Designing an antibody against a nucleotidyltransferase domain-containing protein

Target sequence: MYSSHMSRESVDAETEKVLNEFKRRVARIYGPRLKEVILYGSYARGEATEGSDIDLLIVLEGEVVPGREIDRIIDVVTEVNLRYGVLLSVYPISEREYKEINSPLLKAVRREGVRV

Starting antibody Fv: VH: EVQLVESGGGLVQPGGSLRLSCAASGFTSSFQLYHWVRQAPGKGLEWVASILVRLGTKSYADSVKGRFTISADTSKNTAYLQMNSLRAEDTAVYYCARIKAKVSGGRLDLSLALAYWGQGTLVTVSS VL: DIQMTQSPSSLSASVGDRVTITCRASQSIGNLLAWYQQKPGKAPKLLIYSASNLQSGVPSRFSGSRSGTDFTLTISSLQPEDFATYYCQQNSGYLYTFGQGTKVEIK

Modelled complex:
Amino acid sequence: MYSSHMSRESVDAETEKVLNEFKRRVARIYGPRLKEVILYGSYARGEATEGSDIDLLIVLEGEVVPGREIDRIIDVVTEVNLRYGVLLSVYPISEREYKEINSPLLKAVRREGVRV
Amino acid sequence: EVQLVESGGGLVQPGGSLRLSCAASGFTSSFQLYHWVRQAPGKGLEWVASILVRLGTKSYADSVKGRFTISADTSKNTAYLQMNSLRAEDTAVYYCARIKAKVSGGRLDLSLALAYWGQGTLVTVSS
Amino acid sequence: DIQMTQSPSSLSASVGDRVTITCRASQSIGNLLAWYQQKPGKAPKLLIYSASNLQSGVPSRFSGSRSGTDFTLTISSLQPEDFATYYCQQNSGYLYTFGQGTKVEIK
Repeated sequence: MYSSHMSRESVDAETEKVLNEFKRRVARIYGPRLKEVILYGSYARGEATEGSDIDLLIVLEGEVVPGREIDRIIDVVTEVNLRYGVLLSVYPISEREYKEINSPLLKAVRREGVRV
Repeated sequence: EVQLVESGGGLVQPGGSLRLSCAASGFTSSFQLYHWVRQAPGKGLEWVASILVRLGTKSYADSVKGRFTISADTSKNTAYLQMNSLRAEDTAVYYCARIKAKVSGGRLDLSLALAYWGQGTLVTVSS
Repeated sequence: DIQMTQSPSSLSASVGDRVTITCRASQSIGNLLAWYQQKPGKAPKLLIYSASNLQSGVPSRFSGSRSGTDFTLTISSLQPEDFATYYCQQNSGYLYTFGQGTKVEIK
């Protein structure tokens, strides 16, 4: 469904620190409701340049109301951006939608995404 | 409509203190990241301090560390800059500023640029 | 600390001219650079964020670009309301830094 653990090895050490911190903090917010954090986009493809956005999907159990989930995570996203000098782009989605929707974005995430 | 209004500026002697306020209105989210930026007469912009309100993360420019304290009162939608041990070189217009969150199609893209600014309040430190 | 070197410090131009202002960062900051316009007695106004993205409501004659640690603000055809001082600003990490400014004056 998404990339194996070996695909993540192409992520540089600084980006790995960012991803680990982000996942740790989001896991504290959501607990068991957090199912996956998935890196996609140029970083997942190994094509990122300096200044590329770090594209992240957070897969959540149950209903996702985008405005509500964003309000829960926006302080963490801001602090990670400030601490590491990065630009996170974060997309919360329900587990059902992640598995069932065949949009071009989600097809690309399933094909190229890297579990964090 | 979003507004930031600074107040509390004035004339003060060297070594004195002032407390600046930044009242925010028209923001629909509880997310708050305030910045203070100052501009001495005829000079450029200098970042002073920031606070990420809900997490309590504060940062200061070296030029003001130990003398200035940034804080916020969420019940009043107001940020503050307590300025102690003021010096002549602290004379400036002090601006309050905030970043803008962008949400599109359920995705959060967060710029760190200062999208919202108040009108400024003048602090003059003079004998 | 990251230093932002902005040039020129001032320039004279006529309405209709193409104007270019540059900023150089002392180290890599990626695309974490913004451009602001300030008129006398007024607060700064955000023009460009993330090096090249036009802020909502800003005329399309303004554009930003990056080459490594060199950043450029371009005004393709200067208008009377564009005579102002322009600042770049890095927003990488917790410490924000402004360039010293470029004053654009009527020739």

The site centers on a target helix bearing Ile70, Asp71, Ile74, Asp75, Val77, Thr78, Glu79 and Leu82. It extends to a strand running from Leu88 to Pro92 and an acidic loop from Glu50 to Asp53. The prefixes H: and L: mark the antibody's heavy and light chains, each numbered sequentially, and target residues have no prefix. All structures and binding effects here are model predictions, so experiments might show something different.

1. What does H:Leu55Ile + L:Ser50Arg do to the starting design? Predicted binding is weaker. In CDR-H2, isoleucine lies against Asp75 and Glu79 just as leucine does. In CDR-L2, the serine only grazes Leu87, whereas arginine rests on it and forms a salt bridge with Asp53. These contacts look favorable and do not explain the loss, which cannot be assigned to either replacement alone.

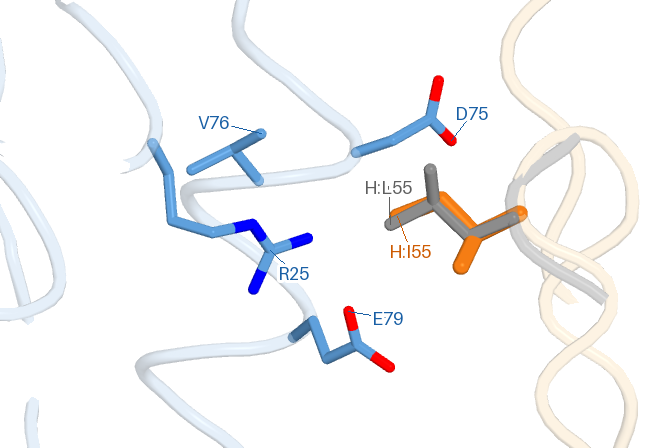
H:Leu55Ile is shown near Arg25, Asp75, Val76 and Glu79, with the old side chain gray, the new one orange and target residues blue. Dashes in these pictures mark polar contacts in a single prediction; the text counts only contacts that most of the models share.

2. How does L:Asn53Ser compare with the starting design? Predicted binding is about the same. Neither asparagine nor serine at this CDR-L2 position makes lasting contact with the target, so the swap plausibly leaves the interface undisturbed. It is not kept.

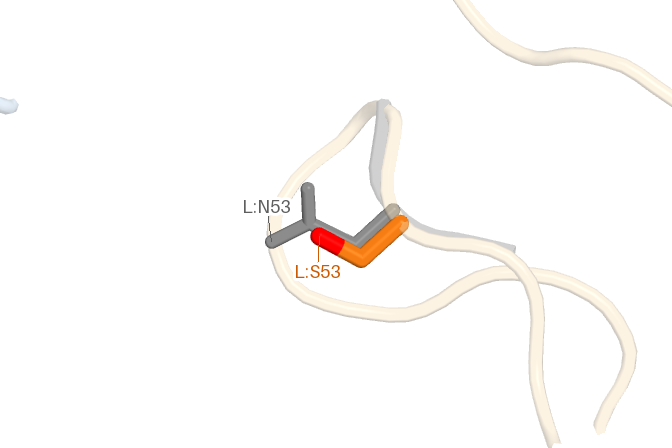
L:Asn53Ser is shown, with no target residue close enough to draw.

3. What happens with H:Gly106Val, in CDR-H3? The mutant has weaker predicted binding, and the starting design stays. Glycine brushes Pro66, Ile70, Val90, Tyr91 and Pro92, while valine presses against Pro66 and Tyr91. Why might closer contact cost something? Glycine can adopt backbone angles that a branched residue cannot, so valine may strain the loop or crowd this spot.

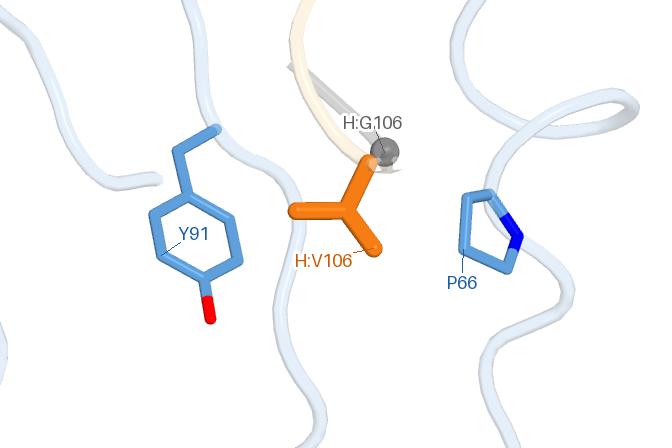
H:Gly106Val is shown with Pro66 and Tyr91.

4. What about H:Phe31Leu + L:Tyr96Trp? Predicted binding is stronger, making this the best design so far, and both replacements carry forward. In CDR-H1, phenylalanine covers Ile74, Asp75 and Thr78, while leucine keeps to Ile74 and Thr78. In CDR-L3, tryptophan takes over tyrosine's contact with Leu82, and elsewhere H:Leu112 gains contact with Leu87. Leucine may suit the helix by avoiding the charged Asp75, and tryptophan offers a broader nonpolar face, but this mutant cannot separate their contributions.

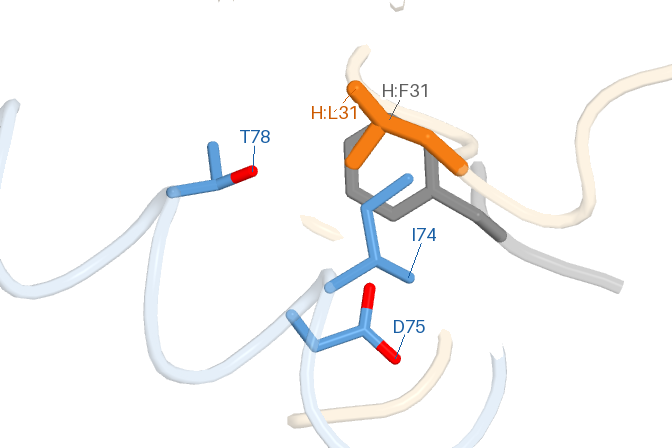
H:Phe31Leu is shown with Ile74, Asp75 and Thr78.

5. Does H:Ser104Thr make a difference? It does: predicted binding is stronger, and the replacement joins the best design so far. Neither residue holds a steady contact with the target, so contacts offer no explanation. Threonine's extra methyl group might restrict the shape of CDR-H3, though that is conjecture.

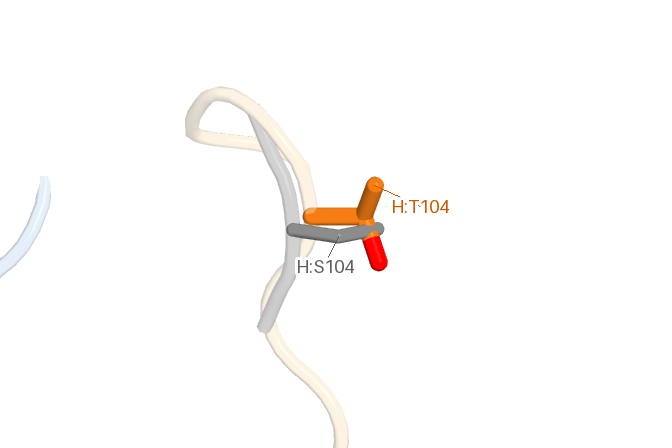
H:Ser104Thr is shown, with no target residue within drawing range.

6. What follows from L:Ser92Gly, in CDR-L3? There is no real change in predicted binding. Serine only skims Gly85, and glycine loses even that. So faint a contact probably contributes little, and the best design so far retains its serine.

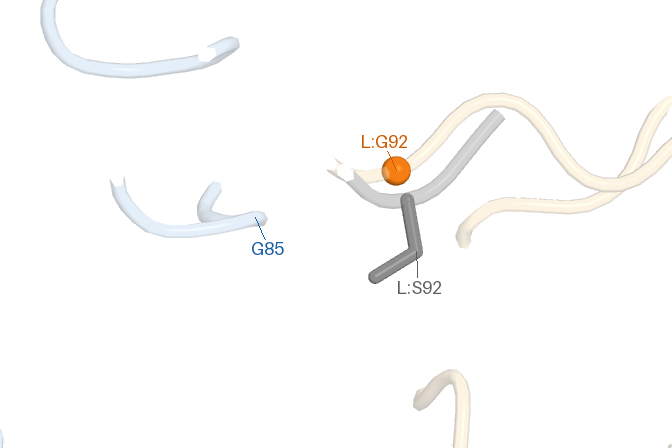
L:Ser92Gly is shown with Gly85.

7. How does H:Leu31Gln + H:Leu55Asp fare? Predicted binding comes out weaker, and neither replacement is kept. Glutamine still meets Ile74 and Thr78, but brings a polar amide to a largely nonpolar patch. Aspartate gives up leucine's contacts with Asp75 and Glu79 and puts a negative charge close to Glu79. H:Arg54 also loses its hydrogen bond to the Asp71 backbone. Repulsion from the acidic helix is a likely contributor, although the glutamine may share the cost.

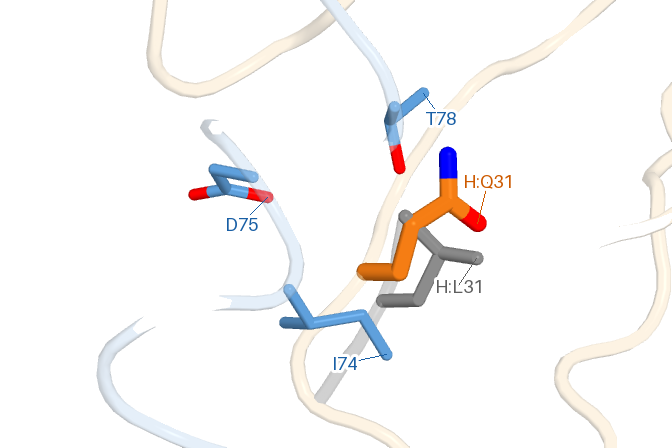
H:Leu31Gln is shown with Ile74, Asp75 and Thr78.

8. What is the effect of H:Ser111Tyr, in CDR-H3? Predicted binding stays roughly level, so the serine remains. Neither side chain engages the target consistently, although neighboring H:Leu110 picks up contact with Ile74. There appears to be room for a large ring here, but little for it to do.

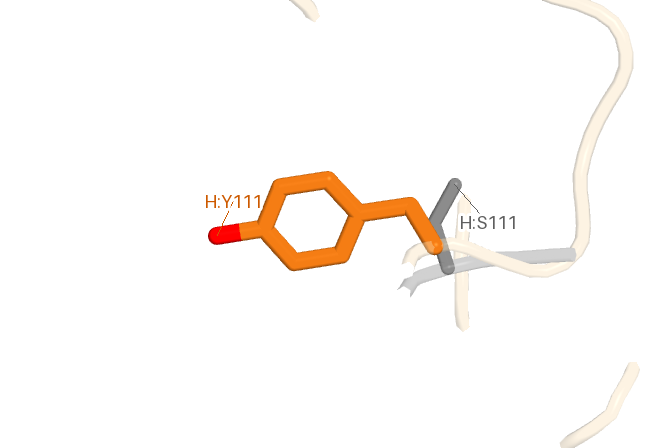
H:Ser111Tyr is shown, with no target residue near enough to include.

9. Where does H:Leu52Phe + H:Leu112Met lead? It leads to weaker predicted binding, and the pair is dropped. In CDR-H2, phenylalanine adds Asp75 to leucine's contacts with Thr78 and Glu79. In CDR-H3, methionine reaches Asn81 as well as Leu82. Meanwhile, H:Arg54 loses its hydrogen bond to the Asp71 backbone, H:Leu55 leaves Asp75, and H:Thr57 loses its hydrogen bond to Glu79. These losses all fall in CDR-H2, suggesting that the ring displaces its neighbors, though methionine's part is unresolved.

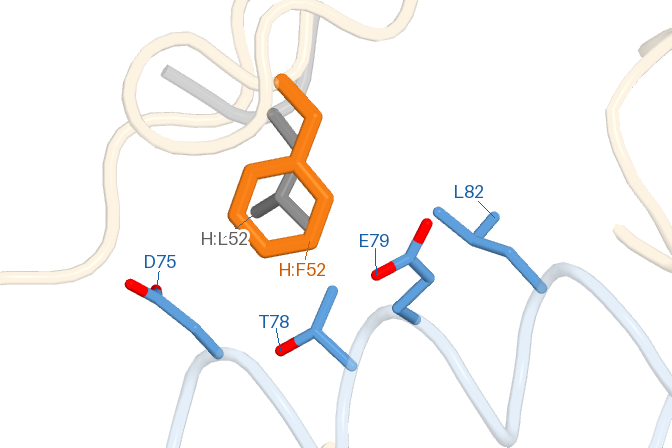
H:Leu52Phe is shown with Asp75, Thr78, Glu79 and Leu82.

10. What does L:Asn91Ser bring? Predicted binding is stronger, and this mutant becomes the best design so far. Neither residue at this CDR-L3 position has a persistent target contact, so the interface gives no direct reason. The smaller side chain may let the surrounding loops settle more comfortably.

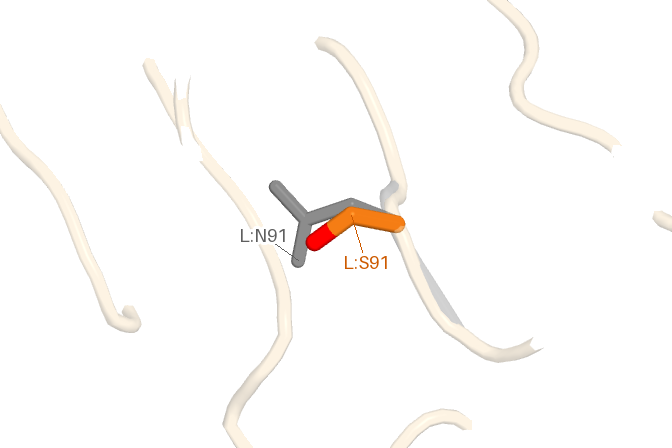
L:Asn91Ser is shown, with no target residue close enough to appear.

11. And H:Leu52Phe + H:Asp109Asn? The pair gives weaker predicted binding and is set aside. In CDR-H3, asparagine removes the negative charge beside Asp53, keeps the hydrogen bond to Ser89 and sits snugly against that residue. Phenylalanine again adds contact with Asp75, and again the bond from H:Thr57 to Glu79 disappears. The salt bridge from H:Arg54 to Asp71 goes too, as does the contact of H:Arg107 with Tyr91. The recurring CDR-H2 disruption casts suspicion on phenylalanine, although it is never tested alone.

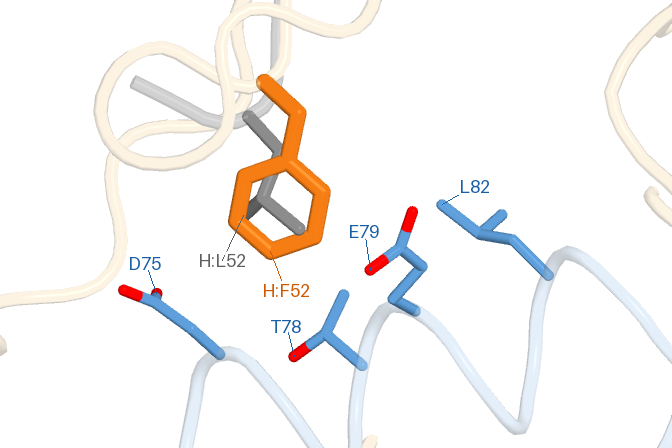
H:Leu52Phe is shown beside Asp75, Thr78, Glu79 and Leu82.

12. What does L:Trp96Tyr, a return to the starting residue, do? Predicted binding is weaker, so tryptophan stays. Tryptophan rests against Leu82, while tyrosine now only grazes it. L:Tyr94 gains a backbone hydrogen bond with Leu82, but H:Leu112 loses Leu87 and H:Arg54 loses its salt bridge to Asp71. This single replacement shows that tryptophan contributes in the current design, probably by covering Leu82 more fully. It does not tell us whether H:Leu31 also helps.

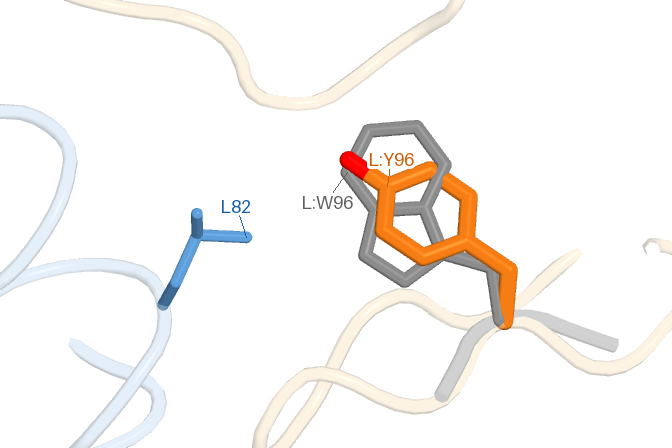
L:Trp96Tyr is shown with Leu82.

13. How does H:Ser29Asp + H:Asp109Ser turn out? Predicted binding is essentially unchanged, and neither replacement is adopted. In CDR-H1, aspartate loses serine's glancing contact with Ile74. At H:109, serine removes the like charge near Asp53 but gives up the hydrogen bond to Ser89, only brushing it and Leu88. Elsewhere, L:Tyr94 gains a hydrogen bond to Arg83. These gains and losses may cancel, or each may simply be small.

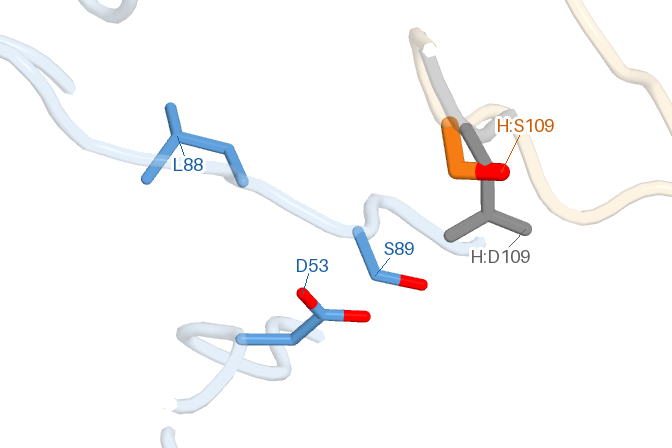
H:Asp109Ser is shown with Asp53, Leu88 and Ser89.

14. What comes of H:Leu108Pro, in CDR-H3? Predicted binding is far weaker, and the leucine is retained. Leucine nestles against Ile70, Ile74 and Val77 while its backbone hydrogen-bonds to that of Val90. Proline touches Ile70, Ile74 and Val90, but loses Val77 and the backbone bond. H:Asp109 loses its bond to Ser89 and its proximity to Asp53, and H:Arg54 its salt bridge to Asp71. New contacts from H:Leu31 to Asp75, H:Arg107 to Tyr40 and H:Leu110 to Ile74 evidently do not compensate. Proline has no backbone NH and restricts the chain, so it probably breaks the loop's pairing with the target strand.

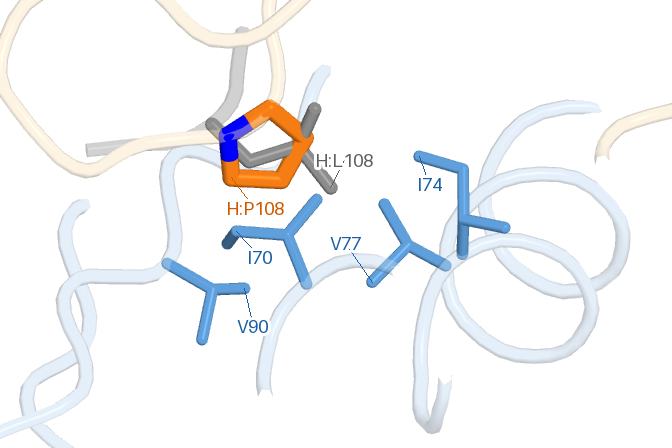
H:Leu108Pro is shown with Ile70, Ile74, Val77 and Val90.

The best design overall is mutant 10, which carries H:Phe31Leu + H:Ser104Thr + L:Asn91Ser + L:Tyr96Trp. Its predicted binding is far stronger than that of the starting design, and its interface is modelled with confidence.

Final antibody Fv: VH: EVQLVESGGGLVQPGGSLRLSCAASGFTSSLQLYHWVRQAPGKGLEWVASILVRLGTKSYADSVKGRFTISADTSKNTAYLQMNSLRAEDTAVYYCARIKAKVTGGRLDLSLALAYWGQGTLVTVSS VL: DIQMTQSPSSLSASVGDRVTITCRASQSIGNLLAWYQQKPGKAPKLLIYSASNLQSGVPSRFSGSRSGTDFTLTISSLQPEDFATYYCQQSSGYLWTFGQGTKVEIK

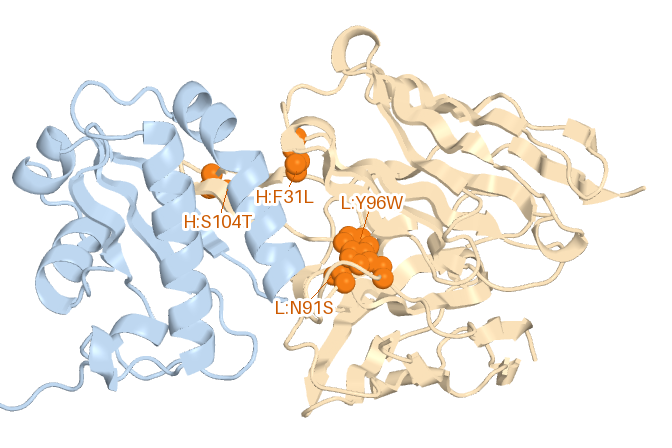
The final complex is shown with the target pale blue, the antibody pale orange and the side chains that differ from the start as orange spheres.

So what does this target want from a binder? The predictions favor nonpolar cover for the helix: H:Leu108 against Ile70, Ile74 and Val77, with its backbone free to bond to Val90, and a broad tryptophan at L:96 against Leu82. Leucines at H:31, H:52, H:55 and H:110 complete that cover in the final model, while H:Leu112 and L:Leu32 meet Leu87.

The target's acidic residues are paired with positive charges or hydrogen-bond donors. H:Arg54 meets Asp71 and Asp75, H:Thr57 meets Glu79, and the framework residue L:Arg66 meets Glu50, while H:Arg107 and H:Asp109 bond to Ser89 on the strand. Of these antibody residues, only H:Asp109 is ever replaced, so the case for them rests mostly on the modelled contacts. Away from direct contact, the predictions prefer threonine at H:104 and serine at L:91.

They argue most strongly against proline at H:108, and favor glycine over valine at H:106. On the less certain evidence of paired replacements, they also discourage an acid at H:55 and an aromatic ring at H:52. In these predictions, an added contact or salt bridge does not by itself guarantee stronger binding.